Fitting an antibody to a CdiI immunity protein

The surface this antibody covers is a patch of helices and two loop segments on a CdiI immunity protein domain-containing protein from Pantoea. It is rich in acidic side chains, with basic and hydrophobic ones scattered among them. All structures and outcomes here are a structural model's predictions, plausible but never checked by experiment.

The target sequence: MNYHSYNEVLDYLEVFFNREIKDEGSLKEMLKTIEDCRNNETVTIRAIDQLFMDYRRKFQDYTLPSKEEEEVWMNILNSWQ

The starting antibody Fv: VH: EVKLHQSGAELVNPGASVKISCKAPGYGSDKHLIEWVKQRPGHGLEWIGEILPKRNIINYNEKFKDKATFTADTSSNTAYMQLSSLTSDDSAVYYCAKRQLQYWGQGTTVTVSS VL: DIELTQSPSSMYASLGERVTITCKASQDISNRLNWFQQKPGKSPKTLIYHATKLDDGVPSRFSGSGSGQDYSLIISSLEFEDMGIYYCLQFYSLPLTFGGGTKLELK

Here is the predicted structure of the unmutated complex.
Amino acid sequence: MNYHSYNEVLDYLEVFFNREIKDEGSLKEMLKTIEDCRNNETVTIRAIDQLFMDYRRKFQDYTLPSKEEEEVWMNILNSWQ
Amino acid sequence: EVKLHQSGAELVNPGASVKISCKAPGYGSDKHLIEWVKQRPGHGLEWIGEILPKRNIINYNEKFKDKATFTADTSSNTAYMQLSSLTSDDSAVYYCAKRQLQYWGQGTTVTVSS
Amino acid sequence: DIELTQSPSSMYASLGERVTITCKASQDISNRLNWFQQKPGKSPKTLIYHATKLDDGVPSRFSGSGSGQDYSLIISSLEFEDMGIYYCLQFYSLPLTFGGGTKLELK
């Protein structure tokens, strides 16, 4: 999957977390943070990464869905930190 | 308990189109993926595709890309699926669902007259 | 497309019996599998999400297990209200796909 812009990356993440986060409160917080990334230059993808780590610890969901998606996530973090 | 509300049953002629509505109550529902599913007796369940209304992100199952069209009205928290060029194979119960198919609508029966 | 093969396609069971329904994926789906129950004339109802997690309001006699390609839905002690058709669904990759269903009937 090719991501040509920051908004395309954020759209990918929005769909991804819609699938991955069952907890309503956690999903709401993640979606708000993604929106803040679109509208506020001081909120970066690092904030999304922090929330995903917090969610995984809270609900003991420590794996990404696939190795391919894990690679995509790592490329995103390296490119857009 | 979150429930989605779909429009009523449709009896339509071959070659016509039908538009099914799906109202997802609750604040922020336009930020959730809405999934569309077809069920025919003997054919099980088939995923038609999904829409994320707020961003208008749409993914169609390739099998249905020329049959179904998704739209949404975010001000009313309502998603729509239009089915075009109807044939008897389109007679089915159609569901909308959200949150990875964890919350389902009641279904909309579409009957295409022979 | 990822295929999900449910077994058995139908079965008979007695009240109080332990029932196991299986769903085998054509590839590893990393626990991205949900289980649904559907009663005649009703929409599907979620039972299990992420392979093992019980959805809110679902009786504790239901459980899910498995990983990789092999998943199971377990009813520890069958009750009359558990009759219906059970489906698995994978959400690992698009298109989302369902198993063929398992019809559970009272013996």
């Amino acid at each position: 999957m090719n991501y040509h812009s920051y908004n395309e990356v954020l759209d990918y993440l929005e769909v991804f977390f819609n699938r991955e986060i069952k907890d309503e409160g956690s999903l709401k917080e993640m979606l708000k943070t993604i929106e803040d990334c679109r509208n506020n230059e001081t909120v970066t993808i690092r904030a999304i990464d922090q929330l995903f780590m917090d969610y995984r610890r809270k609900f003991q969901d420590y794996t990404l869905p696939s190795k391919e998606e894990e690679e995509v996530w790592m490329n995103i973090l390296n490119s857009w930190q | 308990e979150v429930k989605l509300h779909q429009s009523g049953a449709e009896l339509v002629n071959p070659g016509a189109s039908v538009k099914i509505s799906c109202k997802a109550p609750g604040y922020g529902s336009d930020k959730h993926l809405i999934e569309w599913v077809k069920q025919r007796p003997g054919h099980g369940l088939e995923w038609i595709g999904e829409i994320l209304p707020k961003r208008n992100i749409i993914n169609y199952n390739e099998k249905f890309k020329d049959k179904a069209t998704f739209t949404a009205d975010t001000s009313s928290n309502t998603a729509y699926m239009q089915l075009s060029s109807l044939t008897s194979d389109d007679s089915a119960v159609y569901y909308c669902a959200k949150r990875q198919l964890q919350y389902w609508g009641q279904g909309t029966t579409v009957t295409v007259s022979s | 497309d990822i295929e999900l093969t449910q077994s058995p396609s139908s079965m008979y069971a007695s009240l109080g019996e332990r029932v196991t329904i299986t769903c085998k994926a054509s590839q590893d789906i990393s626990n991205r599998l949900n289980w649904f129950q559907q009663k005649p004339g009703k929409s599907p109802k979620t039972l299990i999400y992420h392979a093992t997690k019980l959805d809110d309001g679902v009786p504790s006699r239901f459980s899910g297990s498995g990983s990789g390609q092999d998943y199971s839905l377990i009813i520890s002690s069958l009750e009359f209200e558990d009759m219906g058709i059970y489906y698995c669904l994978q959400f690992y990759s698009l298109p989302l796909t369902f198993g063929g269903g398992t019809k559970l009937e009272l013996k």

Antibody residues carry HC or LC for the heavy or light chain, and residues without a prefix belong to the target. Numbering runs sequentially along each chain. Each step mutates the running best, which at first is the starting design.

Problem: Step 1 is HC K31->E/LC F91->H. HC K31, in CDR-H1, hydrogen-bonds to N18 through its backbone, and LC F91, in CDR-L3, lies against R19. Which is predicted to bind more tightly, the variant or the running best?

Solution: The variant, which becomes the running best. HC E31 keeps the backbone bond, and LC H91 hydrogen-bonds to E20. Nearby, HC R55 trades its salt bridge to D11 for bridges to E14 and E35. A polar ring may suit this charged spot, though neither mutation can claim the gain alone.

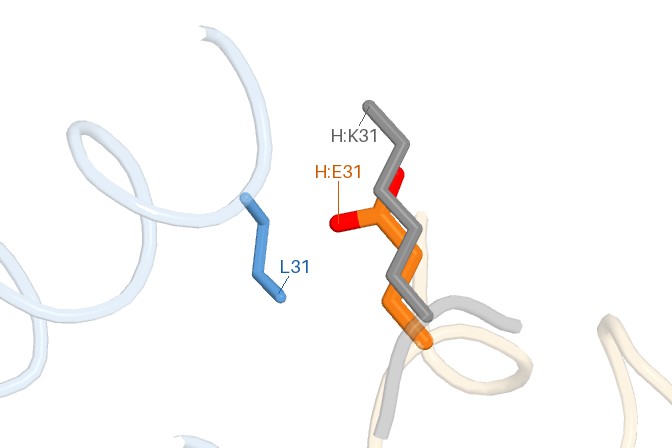
HC K31->E near target L31, with the old side chain gray, the new one orange and the target blue. Dashes in these pictures mark polar contacts in a single prediction; the discussion ignores those that don't recur across predictions.

Problem: Step 2 is HC H32->F/HC L52->I. HC H32, in CDR-H1, hydrogen-bonds to E24, while HC L52, in CDR-H2, rests on E14. Is the variant predicted to bind more tightly than the running best?

Solution: No, about as tightly, so the running best stays. HC F32 settles against E24, L27, K28 and L31, and HC I52 reaches V15 as well as E14. The extra packing may just offset the lost polar contacts, which include the HC R55 bridge to E14.

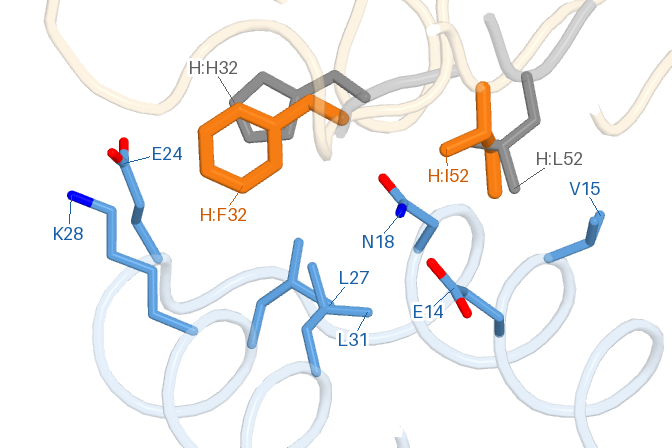
HC H32->F/HC L52->I with E14, V15, E24, L27, K28 and L31.

Problem: Step 3 is LC N31->D/LC Y92->I. LC N31, in CDR-L1, touches T63, and LC Y92, in CDR-L3, leans on S66. Is predicted binding weaker or stronger?

Solution: Stronger, and both mutations are carried forward. LC D31 still touches T63, while LC I92 only grazes S66 and E69. The contacts do not explain the gain.

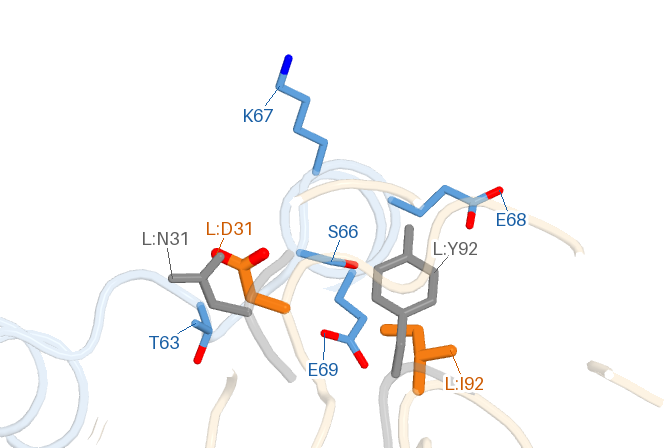
LC N31->D/LC Y92->I beside T63, S66 and E69.

Problem: Step 4 is HC L52->F/HC Q102->D. HC L52 rests on E14, and HC Q102, in CDR-H3, just brushes K22. How does this pair rate for predicted binding?

Solution: Harmful, most likely, and it is dropped. HC F52 spreads over E14, V15 and N18, and HC D102 forms a salt bridge with K22. However, hydrogen bonds from HC H32 to E24 and from HC Q100 to the R19 backbone vanish. The new contacts may come at the price of a poorer fit nearby.

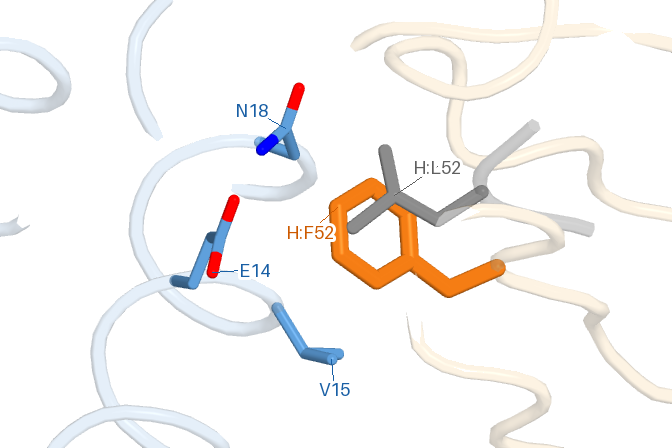
HC L52->F with E14, V15 and N18.

Problem: Step 5 is HC R55->Y/LC R32->M. HC R55, in CDR-H2, bridges E14 and E35 despite lying against the like-charged R38. LC R32, in CDR-L1, bridges E20 and E69 and touches L64. Which should bind more tightly in the model, variant or running best?

Solution: The running best, by a wide margin. HC Y55 still touches E14 and R38, and LC M32 touches E20 and L64, but neither neutral side chain can form a salt bridge. Packing alone seems a poor substitute among these glutamates.

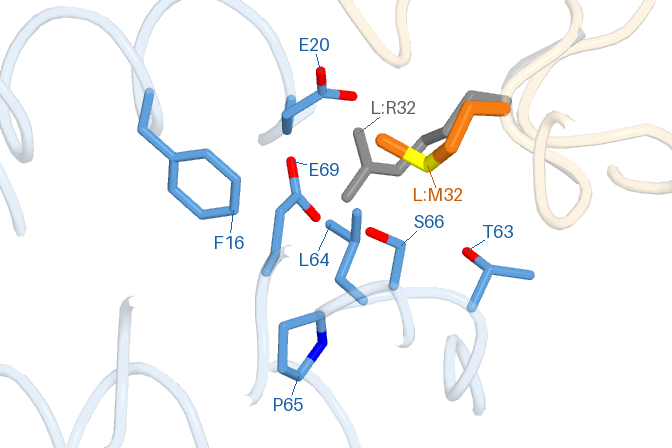
LC R32->M with E20, L64 and E69.

Problem: Step 6 is HC L33->I/HC I57->L. HC L33, in CDR-H1, nestles against V15, N18 and R19, with a backbone hydrogen bond to N18. HC I57, in CDR-H2, covers D11 and V15. Is the variant expected to bind more tightly?

Solution: No, far less tightly. HC L57 keeps the same partners, but HC I33 loses R19, and LC R32 no longer lies against E20. Leucine and isoleucine differ only in where they branch, so exact shape probably matters at one or both positions.

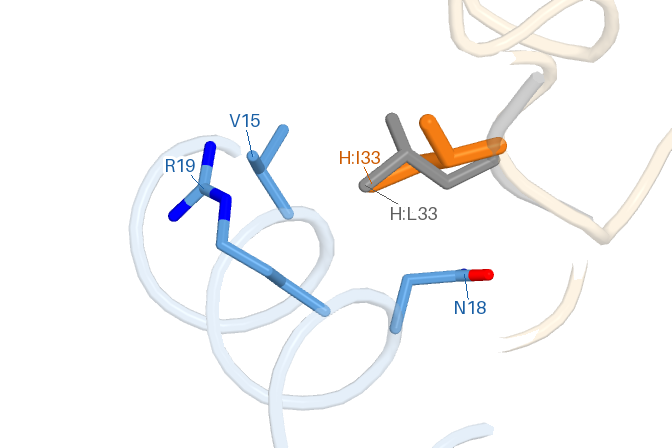
HC L33->I with V15, N18 and R19.

Problem: Step 7 is HC R99->Y/HC Q100->W, both in CDR-H3. HC R99 bridges E24 and hydrogen-bonds to the backbone of I21 and K22. HC Q100 lies on R19 and E20 and bonds to their backbone. Weaker or stronger, as modelled?

Solution: Weaker, so the running best stands. HC Y99 bonds to the backbone of K22 and E24 and touches L27, while HC W100 keeps the old contacts and adds K22. E24 loses both its salt bridge and its bond to HC H32, which the rings apparently cannot repay.

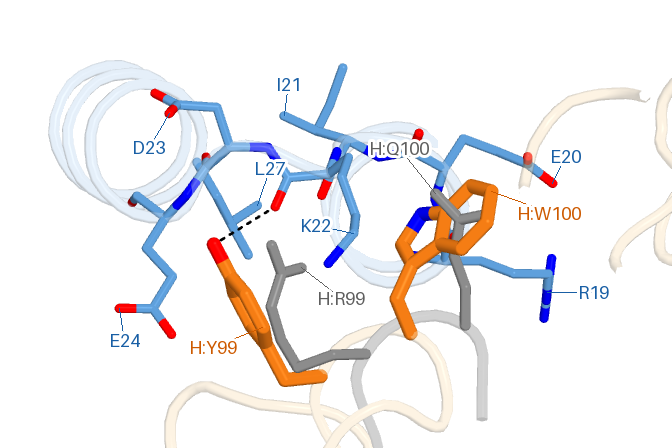
HC R99->Y/HC Q100->W along R19 to E24, with L27.

Problem: Step 8 is HC L33->E/LC R32->N. HC L33 sits on V15, N18 and R19, and LC R32 pairs with E20 and E69. What is the likely effect on predicted binding?

Solution: Very harmful, and the pair is discarded. The model cannot place this variant with confidence, so there are no new contacts to read. Putting a charge against V15 and removing one from between two glutamates could each be costly.

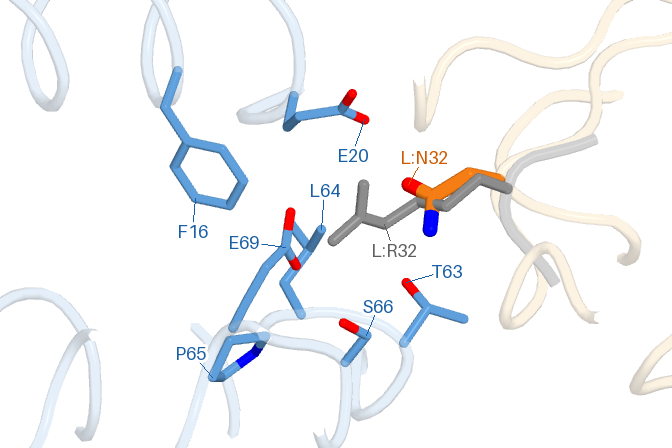
LC R32->N overlaid on the running best's pose, near E20, L64 and E69.

Problem: Step 9 is HC L33->F/LC H91->S. HC L33 fits against V15, N18 and R19, and LC H91 hydrogen-bonds to E20. Between variant and running best, which has the tighter computed binding?

Solution: The running best, by far. Again no reliable pose emerges. Phenylalanine may be too bulky for the leucine's place, and serine may be too short to reach E20, but both explanations are guesses.

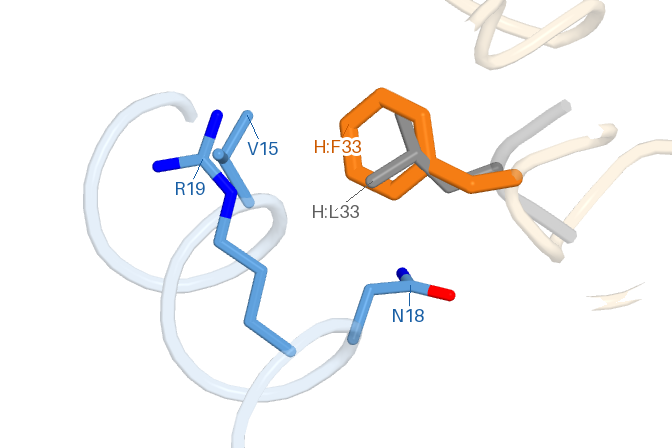
HC L33->F beside V15, N18 and R19.

Problem: Step 10 is HC R55->Q/HC Q100->Y. HC R55 bridges E14 and E35, and HC Q100 bonds to the backbone of R19 and E20. Does the model predict tighter binding?

Solution: No, much looser, and nothing is kept. HC Q55 only skims D11, E14 and R38, while HC Y100 touches R19 without the hydrogen bonds. As in step 5, easing the repulsion from R38 does not appear to make up for what is lost.

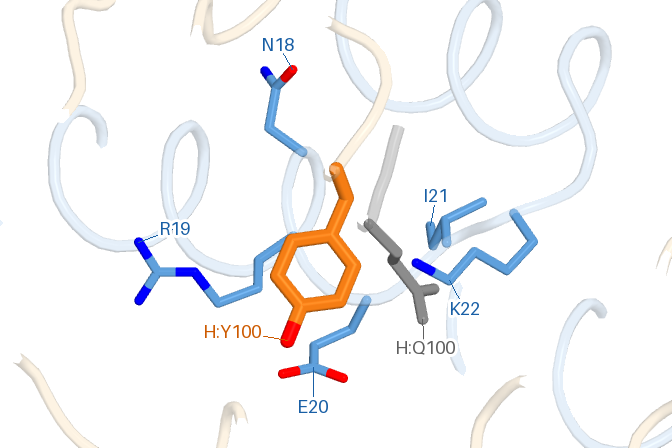
HC Q100->Y with R19, E20 and neighbouring target residues.

Problem: Step 11 is LC D31->E/LC Y49->K. LC D31 touches T63, and the framework residue LC Y49 lies along K22. Is binding expected to be weaker or stronger?

Solution: Weaker, leaving the running best in place. Both new side chains keep their partners, but LC D55 loses its salt bridge to K22, and LC K53 slips off D61. Setting one lysine against another plausibly disturbs this corner.

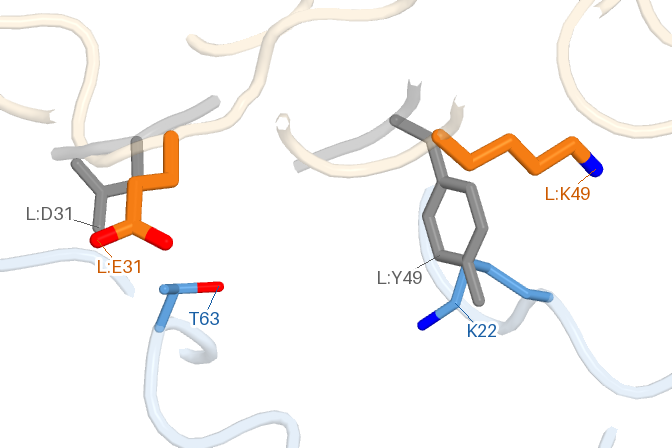
LC D31->E/LC Y49->K with K22 and T63.

Problem: Step 12 is HC E31->S/HC H32->K. HC E31 bonds to N18 through its backbone, and HC H32 bonds to E24. How do these mutations rate in the model?

Solution: Probably harmful to binding, so they are dropped. Both new residues hydrogen-bond to N18, but HC K32 makes no salt bridge with E24. HC L33 loses its own bond to N18, and LC H50 its bond to D61, suggesting an unhelpful shift in how the antibody sits.

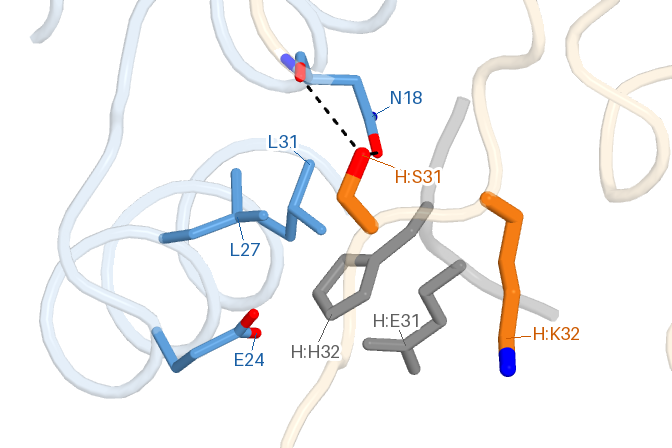
HC E31->S/HC H32->K with N18, E24, L27 and L31.

Problem: Step 13 is HC Q102->L/LC H50->S. HC Q102 brushes K22. LC H50, in CDR-L2, hydrogen-bonds to E20, D61 and T63 and rests on T63 and L64. Which is predicted to hold the target more tightly, variant or running best?

Solution: The running best, by a long way. HC L102 remains marginal, and LC S50 makes no lasting contact with the target. The histidine spans both target loops, so its loss is the likelier cause, though it is not tested alone.

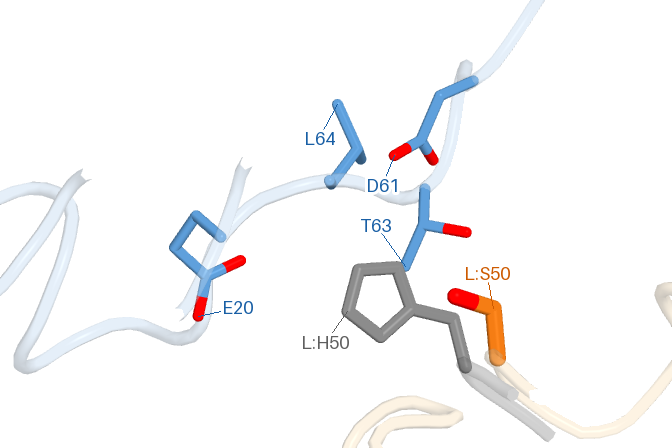
LC H50->S with E20, D61, T63 and L64.

Problem: Step 14 is HC E31->W/HC L52->N. HC E31 has its backbone bond to N18, and HC L52 rests on E14. Is this variant modelled as the tighter binder?

Solution: No, it is far weaker, has no trustworthy pose and is set aside. Tryptophan adds considerable bulk, and asparagine replaces a hydrophobic surface with a polar one. Either could upset the fit against the target helix.

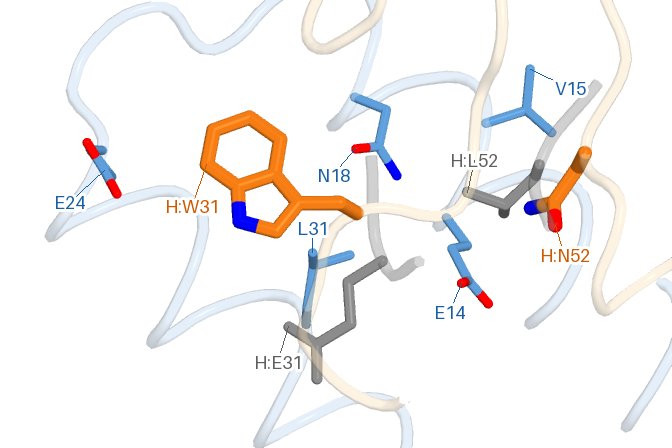
HC E31->W/HC L52->N with E14, V15, N18, E24 and L31.

Problem: Step 15 is LC R32->K/LC L94->E. LC R32 bridges E20 and E69 and touches L64, while LC L94, in CDR-L3, hardly reaches R19. Weaker or stronger in the prediction?

Solution: Much weaker, so neither is kept. LC K32 retains both bridges but loses L64, and LC E94 adds a bridge to R19. Meanwhile, HC L33 leaves R19 and HC Q100 leaves E20. Arginine's broad tip may matter beyond its charge, or the new glutamate may draw R19 out of position.

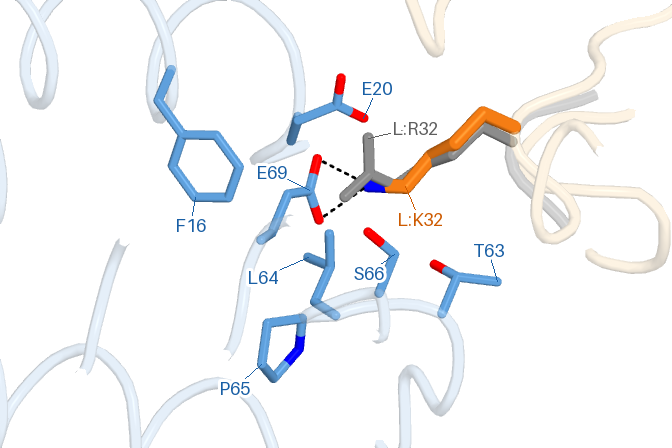
LC R32->K with E20, L64 and E69.

Problem: Step 16 is LC S30->K/LC D31->N, both in CDR-L1. LC S30 grazes T63 and S66, and LC D31 touches T63. How does the pair rate for predicted binding?

Solution: Neutral, most likely, and the running best stays. LC K30 touches S66 and bridges E68, while LC N31 still meets T63. A salt bridge at the rim may be worth little, or undoing the earlier LC N31->D may cancel it.

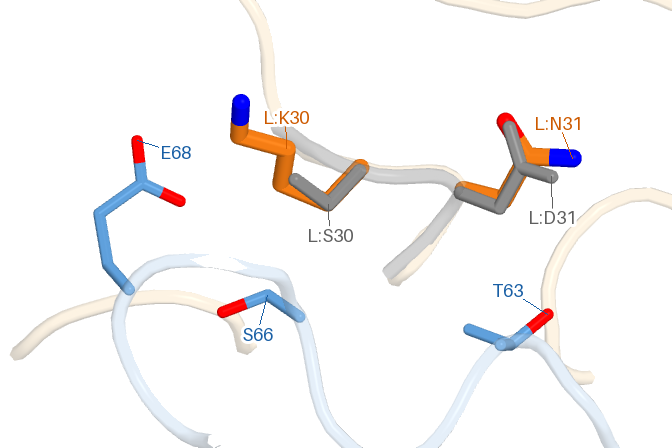
LC S30->K/LC D31->N with T63, S66 and E68.

The best design overall comes from step 3 and carries HC K31->E/LC N31->D/LC F91->H/LC Y92->I. It is predicted to bind better than the start, with moderate confidence in the interface.

Its sequence: VH: EVKLHQSGAELVNPGASVKISCKAPGYGSDEHLIEWVKQRPGHGLEWIGEILPKRNIINYNEKFKDKATFTADTSSNTAYMQLSSLTSDDSAVYYCAKRQLQYWGQGTTVTVSS VL: DIELTQSPSSMYASLGERVTITCKASQDISDRLNWFQQKPGKSPKTLIYHATKLDDGVPSRFSGSGSGQDYSLIISSLEFEDMGIYYCLQHISLPLTFGGGTKLELK

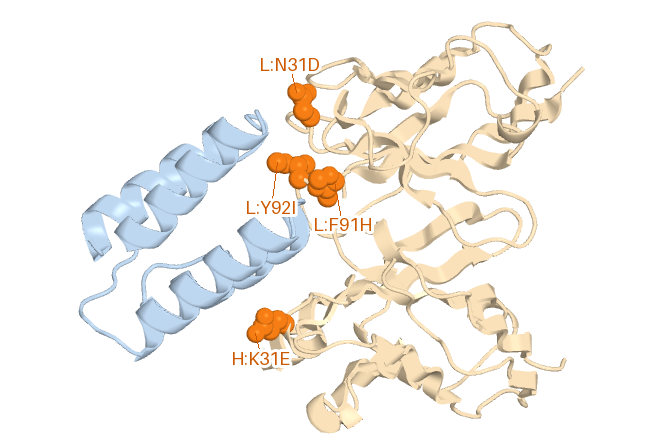
The final complex, with the target pale blue, the antibody pale orange and side chains that differ from the start as orange spheres.

So what does this target want? Every mutation comes paired with another, so lessons about single positions are inferences. The predictions favor arginines facing its glutamates: HC R55 at E14 and E35, LC R32 at E20 and E69, and HC R99 at E24. They also favor compact hydrogen-bonding side chains around E20, namely LC H50, LC H91 and HC Q100. The target's basic residues meet acids, with HC E50 at R19 and LC D55 at K22, where LC Y49 lies alongside.

Around V15, the predictions favor leucine at HC 33, isoleucine at HC 57 and a medium-sized aliphatic residue at HC 52. HC 32 appears to accept histidine or phenylalanine, and the rim near LC 30 seems tolerant. They disfavor replacing the three arginines or HC L33, shrinking LC H50, putting large aromatics at HC 100 and placing a lysine against K22. An added salt bridge shows no predicted benefit when it comes with lost contacts around R19 and E20.